# Recognition of TusB by a designed minibinder

The target was the tRNA 5-methylaminomethyl-2-thiouridine synthase TusB from Desulfovibrio.

Target sequence: MLFLLHTSRTEGLEELRILGGDEDKAVLLVGDAVYLGLPGQVDVFETLGVDAVFAARDAVSVRGVVPAEAVAVLGYDGMAKLILDDHDQVISL

Starting binder sequence: GAKISEEYMEEEAERKLREIFAEDNPELADELIKKMKEKGIPMALLIPKGRPILIMAKADKIPEFVKEMKERLKAAAEQ

Predicted structure:
Amino acid sequence: MLFLLHTSRTEGLEELRILGGDEDKAVLLVGDAVYLGLPGQVDVFETLGVDAVFAARDAVSVRGVVPAEAVAVLGYDGMAKLILDDHDQVISL
Amino acid sequence: GAKISEEYMEEEAERKLREIFAEDNPELADELIKKMKEKGIPMALLIPKGRPILIMAKADKIPEFVKEMKERLKAAAEQ
């Protein structure tokens, strides 16, 4: 199950917790949500049971964000593959 | 109250997808919409408190998945 986050608002994290339940979860951070990938912020996803965190390359570059080492940065083709091919369900928050 | 409306509202779901990528990757939303139509991957939109949640899943699974997500949102709201 893949979650797309495009803001850093806490409502999205609460919805991820509710909708994700106990399923295996991954997150793709786009837009302002890439700030959640910073070393001090990214730990929240572990508490939500998220197994993999990805971030949009253009979003981190434009904002000058240096994500935590565990965050995988994806370009255009990598994001398309993640959304279309790698997950059976995708939920945008 | 907390109305969980709808369904497979293609136009509204596409607008939401474009909104998600508008600032940094606007071309990606258009590519995703094109590829999803080619692959027959539907979208659903849930609006539990006026805030849209976009769901994408395989066509034969999306009704069952949307039903489950609605039930989880409803259960959380009743707490």
């Amino acid at each position: 199950m893949l979650f797309l986050l495009h803001t850093s608002r806490t409502e999205g994290l609460e919805e991820l917790r509710i909708l994700g339940g106990d399923e295996d979860k991954a997150v793709l951070l786009v837009g302002d949500a890439v700030y959640l990938g910073l070393p001090g912020q990214v730990d929240v996803f572990e508490t939500l049971g998220v197994d993999a965190v990805f971030a949009a390359r253009d979003a981190v570059s434009v904002r000058g964000v240096v994500p935590a080492e565990a965050v995988a940065v994806l370009g255009y083709d990598g994001m398309a593959k993640l959304i279309l091919d790698d997950h059976d369900q995708v939920i945008s928050l | 109250g907390a109305k969980i409306s709808e369904e497979y509202m293609e136009e509204e779901a596409e607008r939401k997808l474009r909104e998600i990528f508008a600032e940094d990757n606007p071309e990606l939303a258009d590519e995703l919409i094109k590829k999803m139509k080619e692959k027959g991957i539907p979208m659903a939109l849930l609006i539990p408190k006026g805030r849209p949640i976009l769901i994408m899943a395989k066509a034969d699974k999306i009704p069952e998945f949307v039903k489950e997500m609605k039930e989880r949102l409803k259960a959380a709201a009743e707490q």

Every structure and every effect on binding described here was computed rather than measured.

## The target's C-terminal strand and a binder loop

The first trial was Lys16→Arg, and in silico the variant's affinity was on par with that of the starting design. Lys16, in the binder's first helix, only grazed target His6 and Ser92, and arginine brushed His6 and Leu93 just as lightly. Neither cation was firmly engaged, and the starting design remained the current lead.

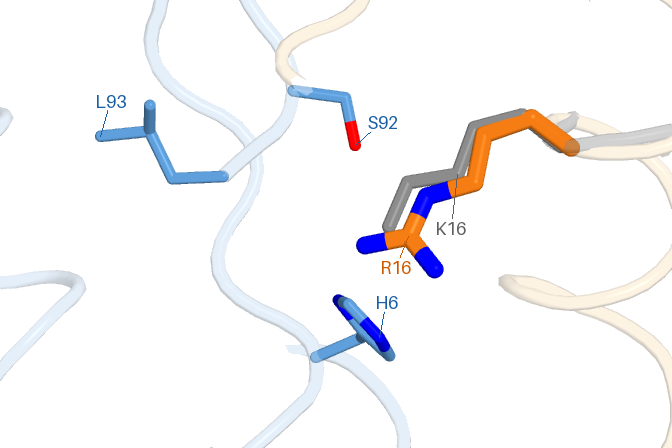
Lys16→Arg beside target His6, Ser92 and Leu93, with the old side chain gray, the new one orange and target residues blue. Only one of the repeated predictions is pictured each time, with dashes for its possible hydrogen bonds; the text counts only contacts that most of the models share.

In terms of predicted binding, Leu54→Thr was a step backward from the current lead. Leu54, in the binder's second strand, formed a backbone hydrogen bond with target Ser92 and also rested against that residue. Threonine kept the hydrogen bond but lost the packing, suggesting that the longer side chain added something to the strand pairing.

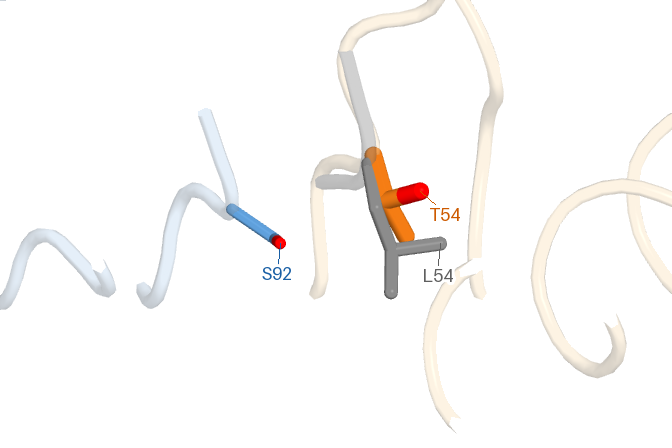
Leu54→Thr beside target Ser92.

Asp24→Gly left the modelled affinity for the target as it was, and was not kept. This loop aspartate had touched target Ala59 and formed a salt bridge with Arg63, whereas glycine merely skimmed Asp58. Elsewhere, binder Phe21 reached target Leu4, binder Met36 reached target Leu84, and binder Glu23 no longer sat near the like charge of target Asp32. These gains may have offset the lost bridge.

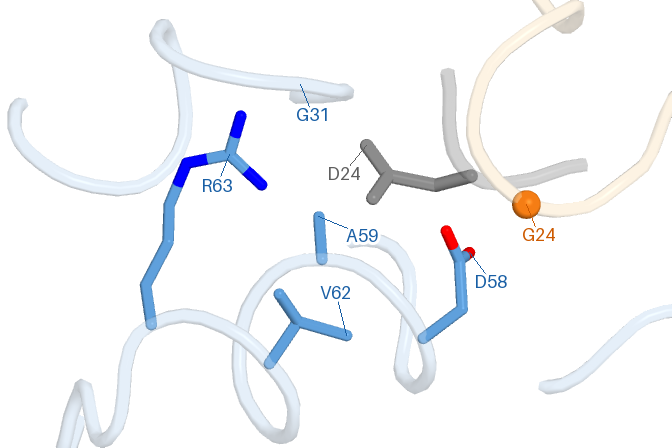
Asp24→Gly with target Asp58, Ala59 and Arg63.

Ile55→Leu was expected to improve binding, and the variant became the current lead. Isoleucine, in the second strand, had made only glancing contact with target Val90 and Ile91. Leucine settled against Ile91, although binder Phe65 lost contact with target Met1. Moving the side chain's branch one carbon away from the backbone probably allowed a closer hydrophobic fit.

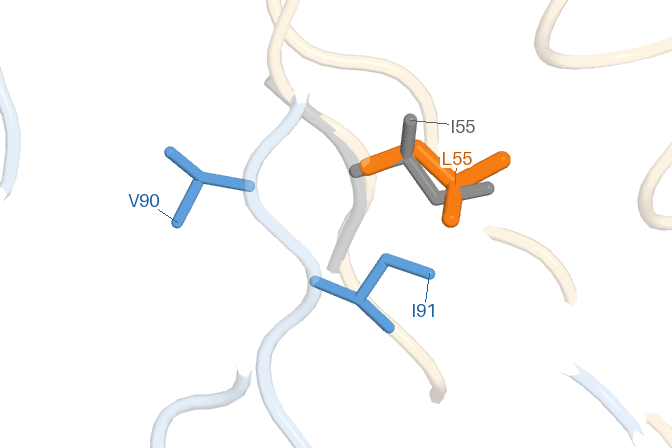
Ile55→Leu opposite target Val90 and Ile91.

## The helices and loop around the paired strands

Phe65→Met made the binder's predicted hold on the target neither tighter nor looser, so phenylalanine stayed. From the third helix, both side chains lay against target Gln89 and Ile91. A flexible nonpolar chain could apparently cover this patch as well as an aromatic ring.

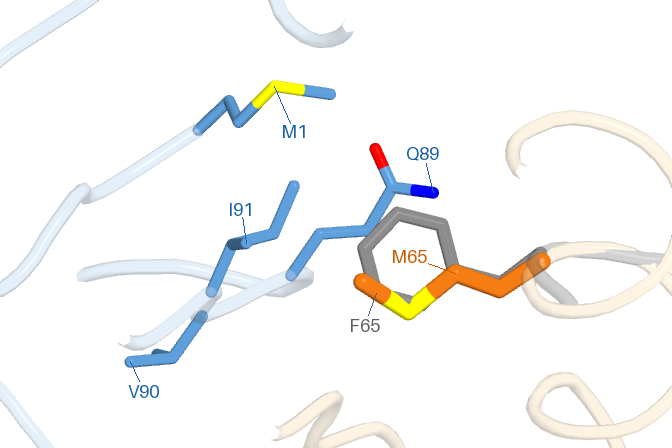
Phe65→Met with target Met1, Gln89, Val90 and Ile91.

For this binder, Glu68→Gln was computed to be binding-neutral and was set aside. Glu68, also in the third helix, sat near the like charge of target Glu23. Glutamine removed that pairing but made only faint contact with target Glu23 and Gln89, so the repulsion had probably cost little.

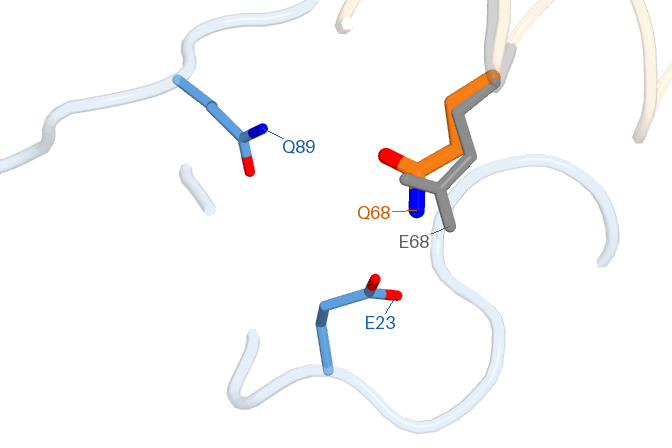
Glu68→Gln near target Glu23 and Gln89.

In silico, the Phe65→Ile variant's affinity declined relative to the current lead. Isoleucine retained the contact with target Gln89, but neither it nor binder Leu55 now lay against Ile91. New contacts from binder Met56 to target Ile83 and from binder Arg72 to target Ile18 apparently did not make up for uncovering that hydrophobic residue.

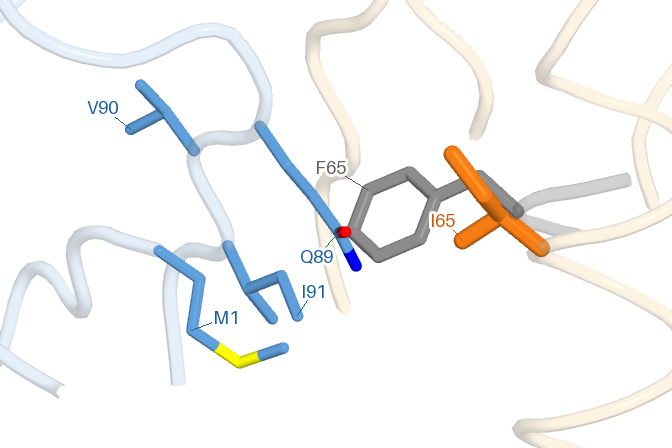
Phe65→Ile with target Met1, Gln89, Val90 and Ile91.

In terms of modelled binding, Leu32→Met was a step backward. Leu32, in the second helix, nestled among target Ala80, Ile83 and Leu84, and methionine kept only the latter pair. Branched leucine may have filled this nonpolar helical surface better than a linear, more mobile chain.

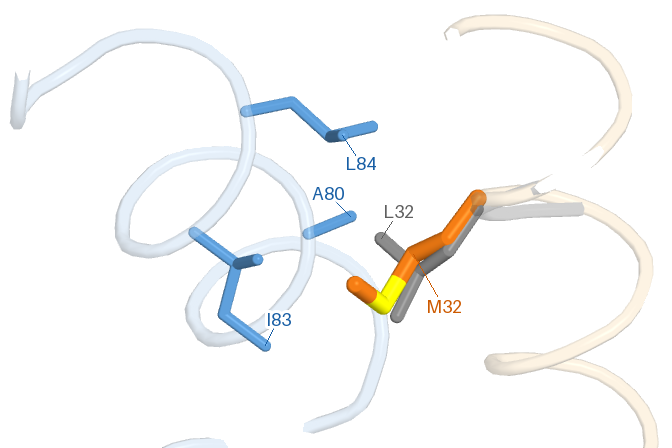
Leu32→Met against target Ala80, Ile83 and Leu84.

Asn25→Lys weakened the predicted affinity for the target. The loop asparagine had hydrogen-bonded to target Asp58. Lysine formed a salt bridge there and leaned on Asp58 and Tyr76, while binder Asp24 gained a hydrogen bond to the backbone of target Gly31. These seemingly favorable contacts did not explain the decline.

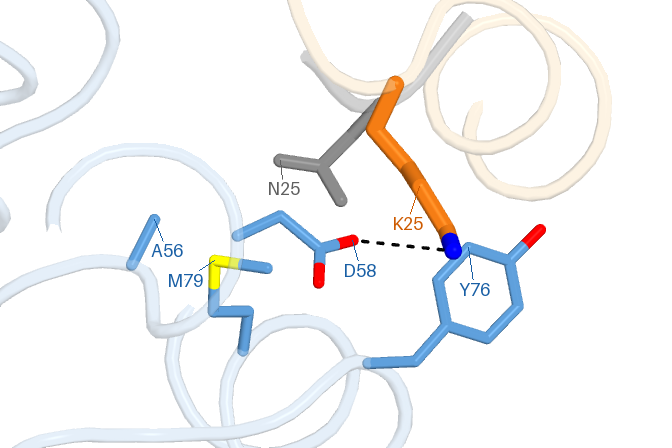
Asn25→Lys among target Ala56, Asp58, Tyr76 and Met79.

Phe65→Leu was expected to leave binding as it was, and was not adopted. Like isoleucine, leucine kept the contact with target Gln89 and lost that with Ile91. This time, however, binder Leu55 stayed against Ile91 and binder Met69 joined it. The substitutions at position 65 together suggested that covering target Ile91 mattered more than which residue covered it.

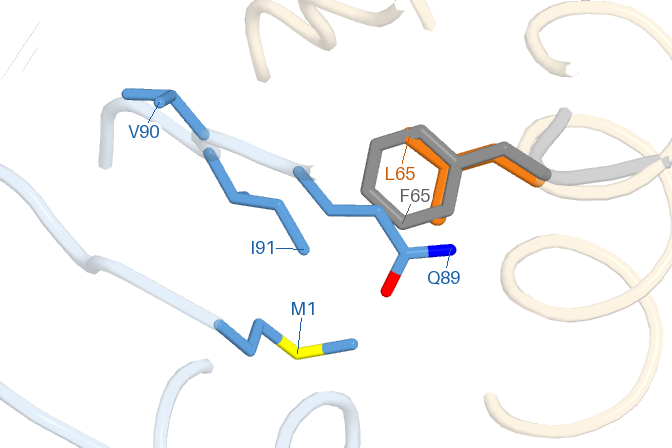
Phe65→Leu with target Met1, Gln89, Val90 and Ile91.

With Arg72→Tyr, the binder's computed hold on the target became far looser. Arg72, in the third helix, had lain along target Leu19, hydrogen-bonded to its backbone and formed a salt bridge with target Glu23. Uncharged tyrosine did none of this and rested against Glu15 and Ile18 instead.

Other contacts shifted as well. Binder Ile53 parted from target Leu19, and binder Leu55 from target Ile91. Binder Phe65 traded target Gln89 for Leu19, while binder Ala57 took up Gln89. Arginine's combination of reach, charge and hydrogen bonding had probably helped to position this whole side of the interface.

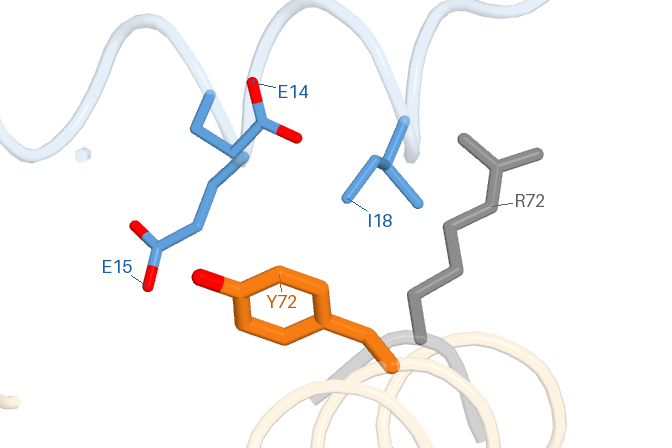
Arg72→Tyr, with the old binder laid onto the new pose, near target Glu14, Glu15 and Ile18.

For this binder, Leu28→Trp was predicted to hinder binding. Both side chains, projecting from the second helix, met target Tyr76 and Met79, and in the variant binder Asp24 gained a hydrogen bond to the backbone of target Gly31. The contacts offered no clear cause, though the bulky indole found no additional partner and may have fitted less comfortably.

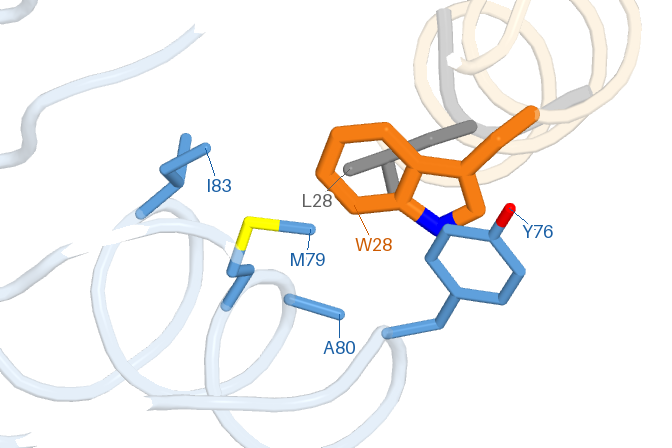
Leu28→Trp against target Tyr76, Met79, Ala80 and Ile83.

## The first helix and target Ser92

In silico, the Ile20→Thr variant's affinity improved over the current lead. Ile20, in the first helix, had leaned on target His6. Threonine instead touched Leu4 and hydrogen-bonded to Ser92. Its neighbors also engaged: binder Lys16 settled against target Ser92 and bonded to the backbone of Leu93, while binder Glu19 took over the His6 contact.

A small side chain with both a methyl and a hydroxyl group plausibly suited this partly polar surface, although the neighbors' new contacts may have shared in the gain. The variant, carrying Thr20 and Leu55, became the current lead.

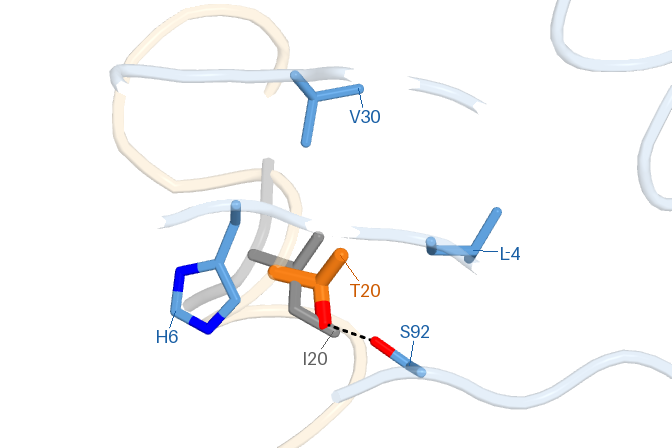
Ile20→Thr among target Leu4, His6, Val30 and Ser92.

In terms of predicted binding, Lys16→Arg on this new background was neither a gain nor a loss, and lysine stayed. Arginine preserved lysine's contacts with target Ser92 and Leu93 and added a hydrogen bond to the Ser92 backbone. Binder Glu19 switched from packing to hydrogen bonding with target His6, and binder Lys39 reached target Leu84. The added hydrogen bonds may have done little more than replace bonds to water.

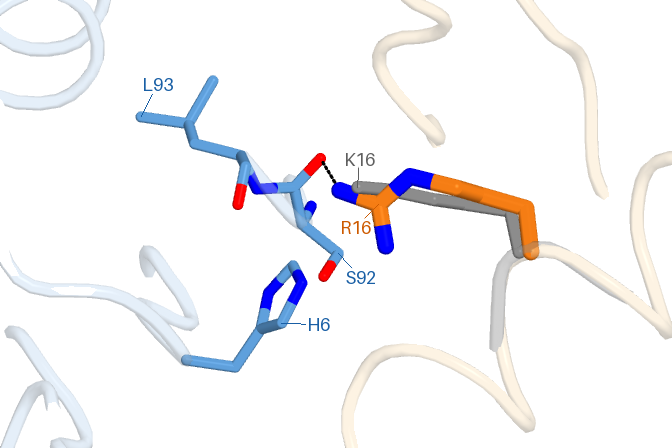
Lys16→Arg beside target His6, Ser92 and Leu93.

## The rim of the interface and the third helix

Pro48→Asp left the computed affinity unchanged and was not carried forward. The loop proline had no persistent contact with the target, and aspartate brought a negative charge near target Glu15. Solvent may have screened the repulsion.

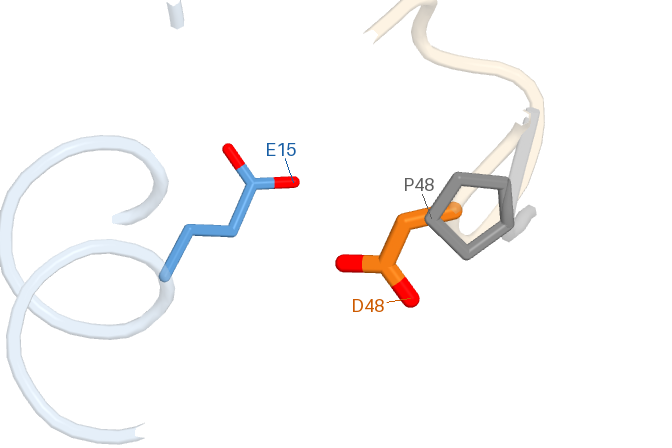
Pro48→Asp near target Glu15.

Glu23→Gln, in a binder loop, was expected to leave binding as it was. Glutamate had only skirted target Gly31 and Arg63. Glutamine lay against Gly31 and hydrogen-bonded to Arg63 and to the backbones of target His6 and Asp32. The cost of stripping water from these polar groups may have cancelled the benefit, and the mutation was not kept.

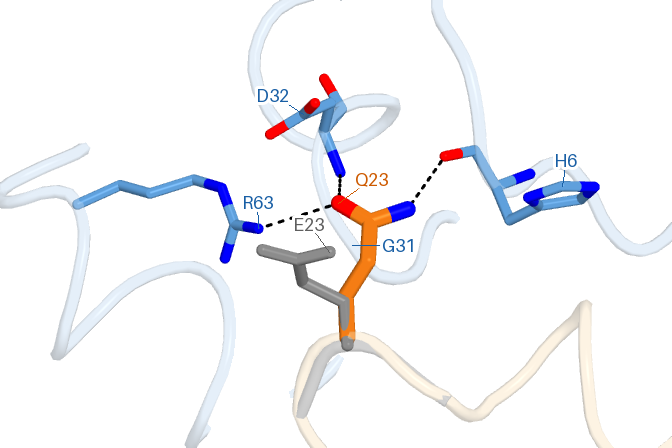
Binder Glu23→Gln among target His6, Gly31, Asp32 and Arg63.

Glu12→Gln made the modelled hold on the target neither tighter nor looser, and glutamate remained. Neither residue at this first-helix position made lasting contact with the target, so the charge probably had little to act on.

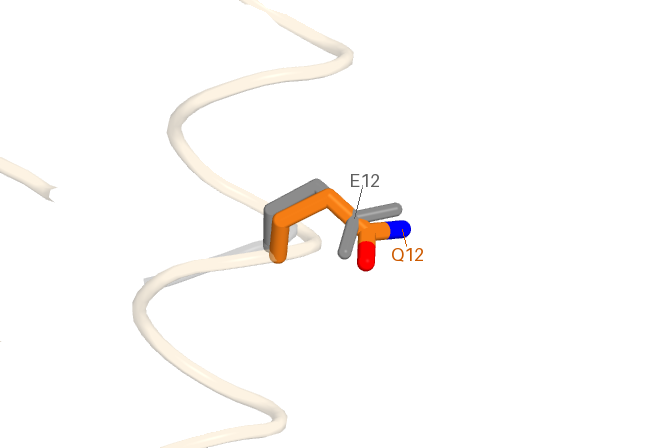
Glu12→Gln, with no target residue close enough to be drawn.

For this binder, Phe65→Met was again predicted to be binding-neutral, now with Thr20 present. Methionine once more reproduced the ring's contacts with target Gln89 and Ile91, supporting the view that aromaticity was dispensable here. The current lead kept phenylalanine.

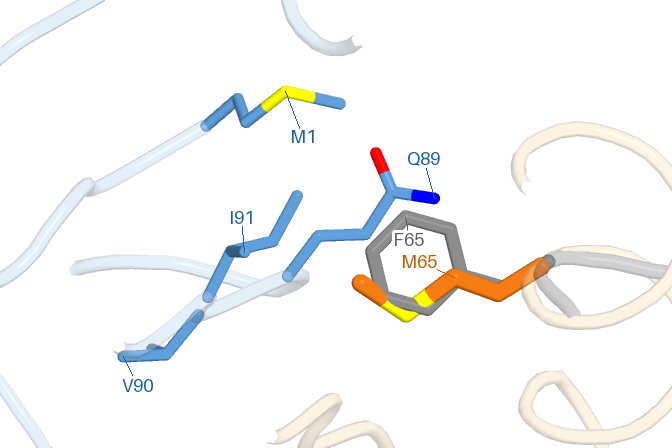
Phe65→Met with target Met1, Gln89, Val90 and Ile91.

In silico, the Leu46→Val variant's affinity was on par with the current lead, which stayed as it was. This position in the binder's first strand did not consistently touch the target with either side chain, so shortening it presumably took nothing from the interface.

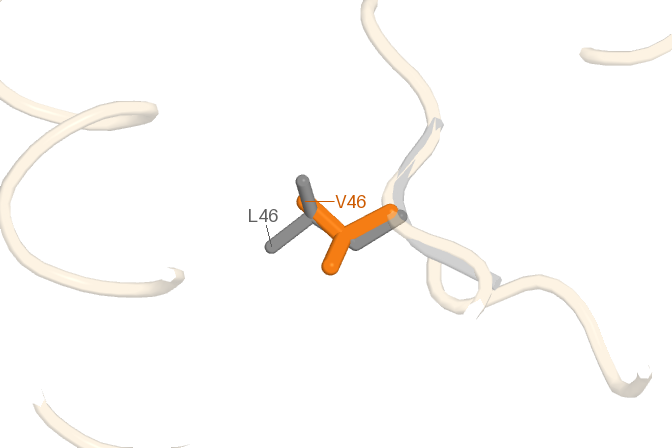
Leu46→Val, with no target residue close enough to be drawn.

## The interface as a whole

The best design carried Ile20→Thr/Ile55→Leu. It was predicted to bind better than the starting design, and its interface was modelled with confidence.

Final binder sequence: GAKISEEYMEEEAERKLRETFAEDNPELADELIKKMKEKGIPMALLIPKGRPILLMAKADKIPEFVKEMKERLKAAAEQ

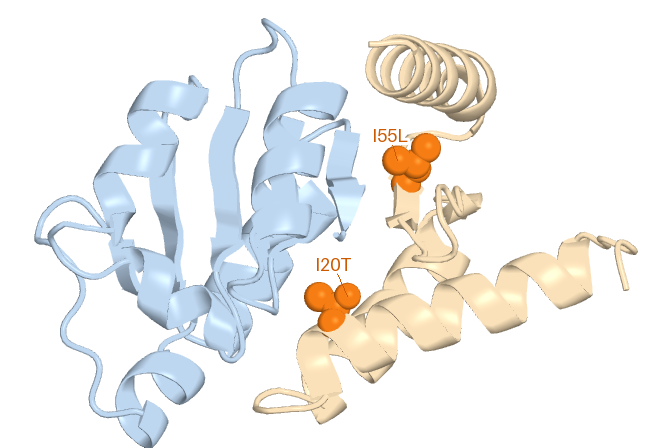
The final complex, with the target pale blue, the binder pale orange and the side chains that differ from the start as orange spheres.

The predictions favored a binder strand paired with the target's C-terminal strand, through backbone hydrogen bonds from Leu54 to target Ser92 and from Met56 to target Val90. Leucine was preferred to threonine at binder position 54 and to isoleucine at 55. Target Ile91 seemed best kept covered, with phenylalanine, methionine or leucine acceptable at binder position 65. At position 20, small, polar threonine was preferred, within hydrogen-bonding reach of target Ser92.

On one flank, the models favored leucines at binder positions 28 and 32 against the target helix bearing Tyr76 and Leu84, and asparagine at 25 facing target Asp58. On the other, they strongly favored arginine over tyrosine at 72, engaging target Leu19 and Glu23. Binder Ile53, Met69 and Leu73 also surrounded Leu19, but were never varied.

The changes to avoid, by these predictions, were an aromatic ring in place of that arginine, β-branched residues at 54, 55 or 65, tryptophan at 28, methionine at 32 and lysine at 25. Adjusting charges or adding hydrogen bonds around the rim brought no computed advantage.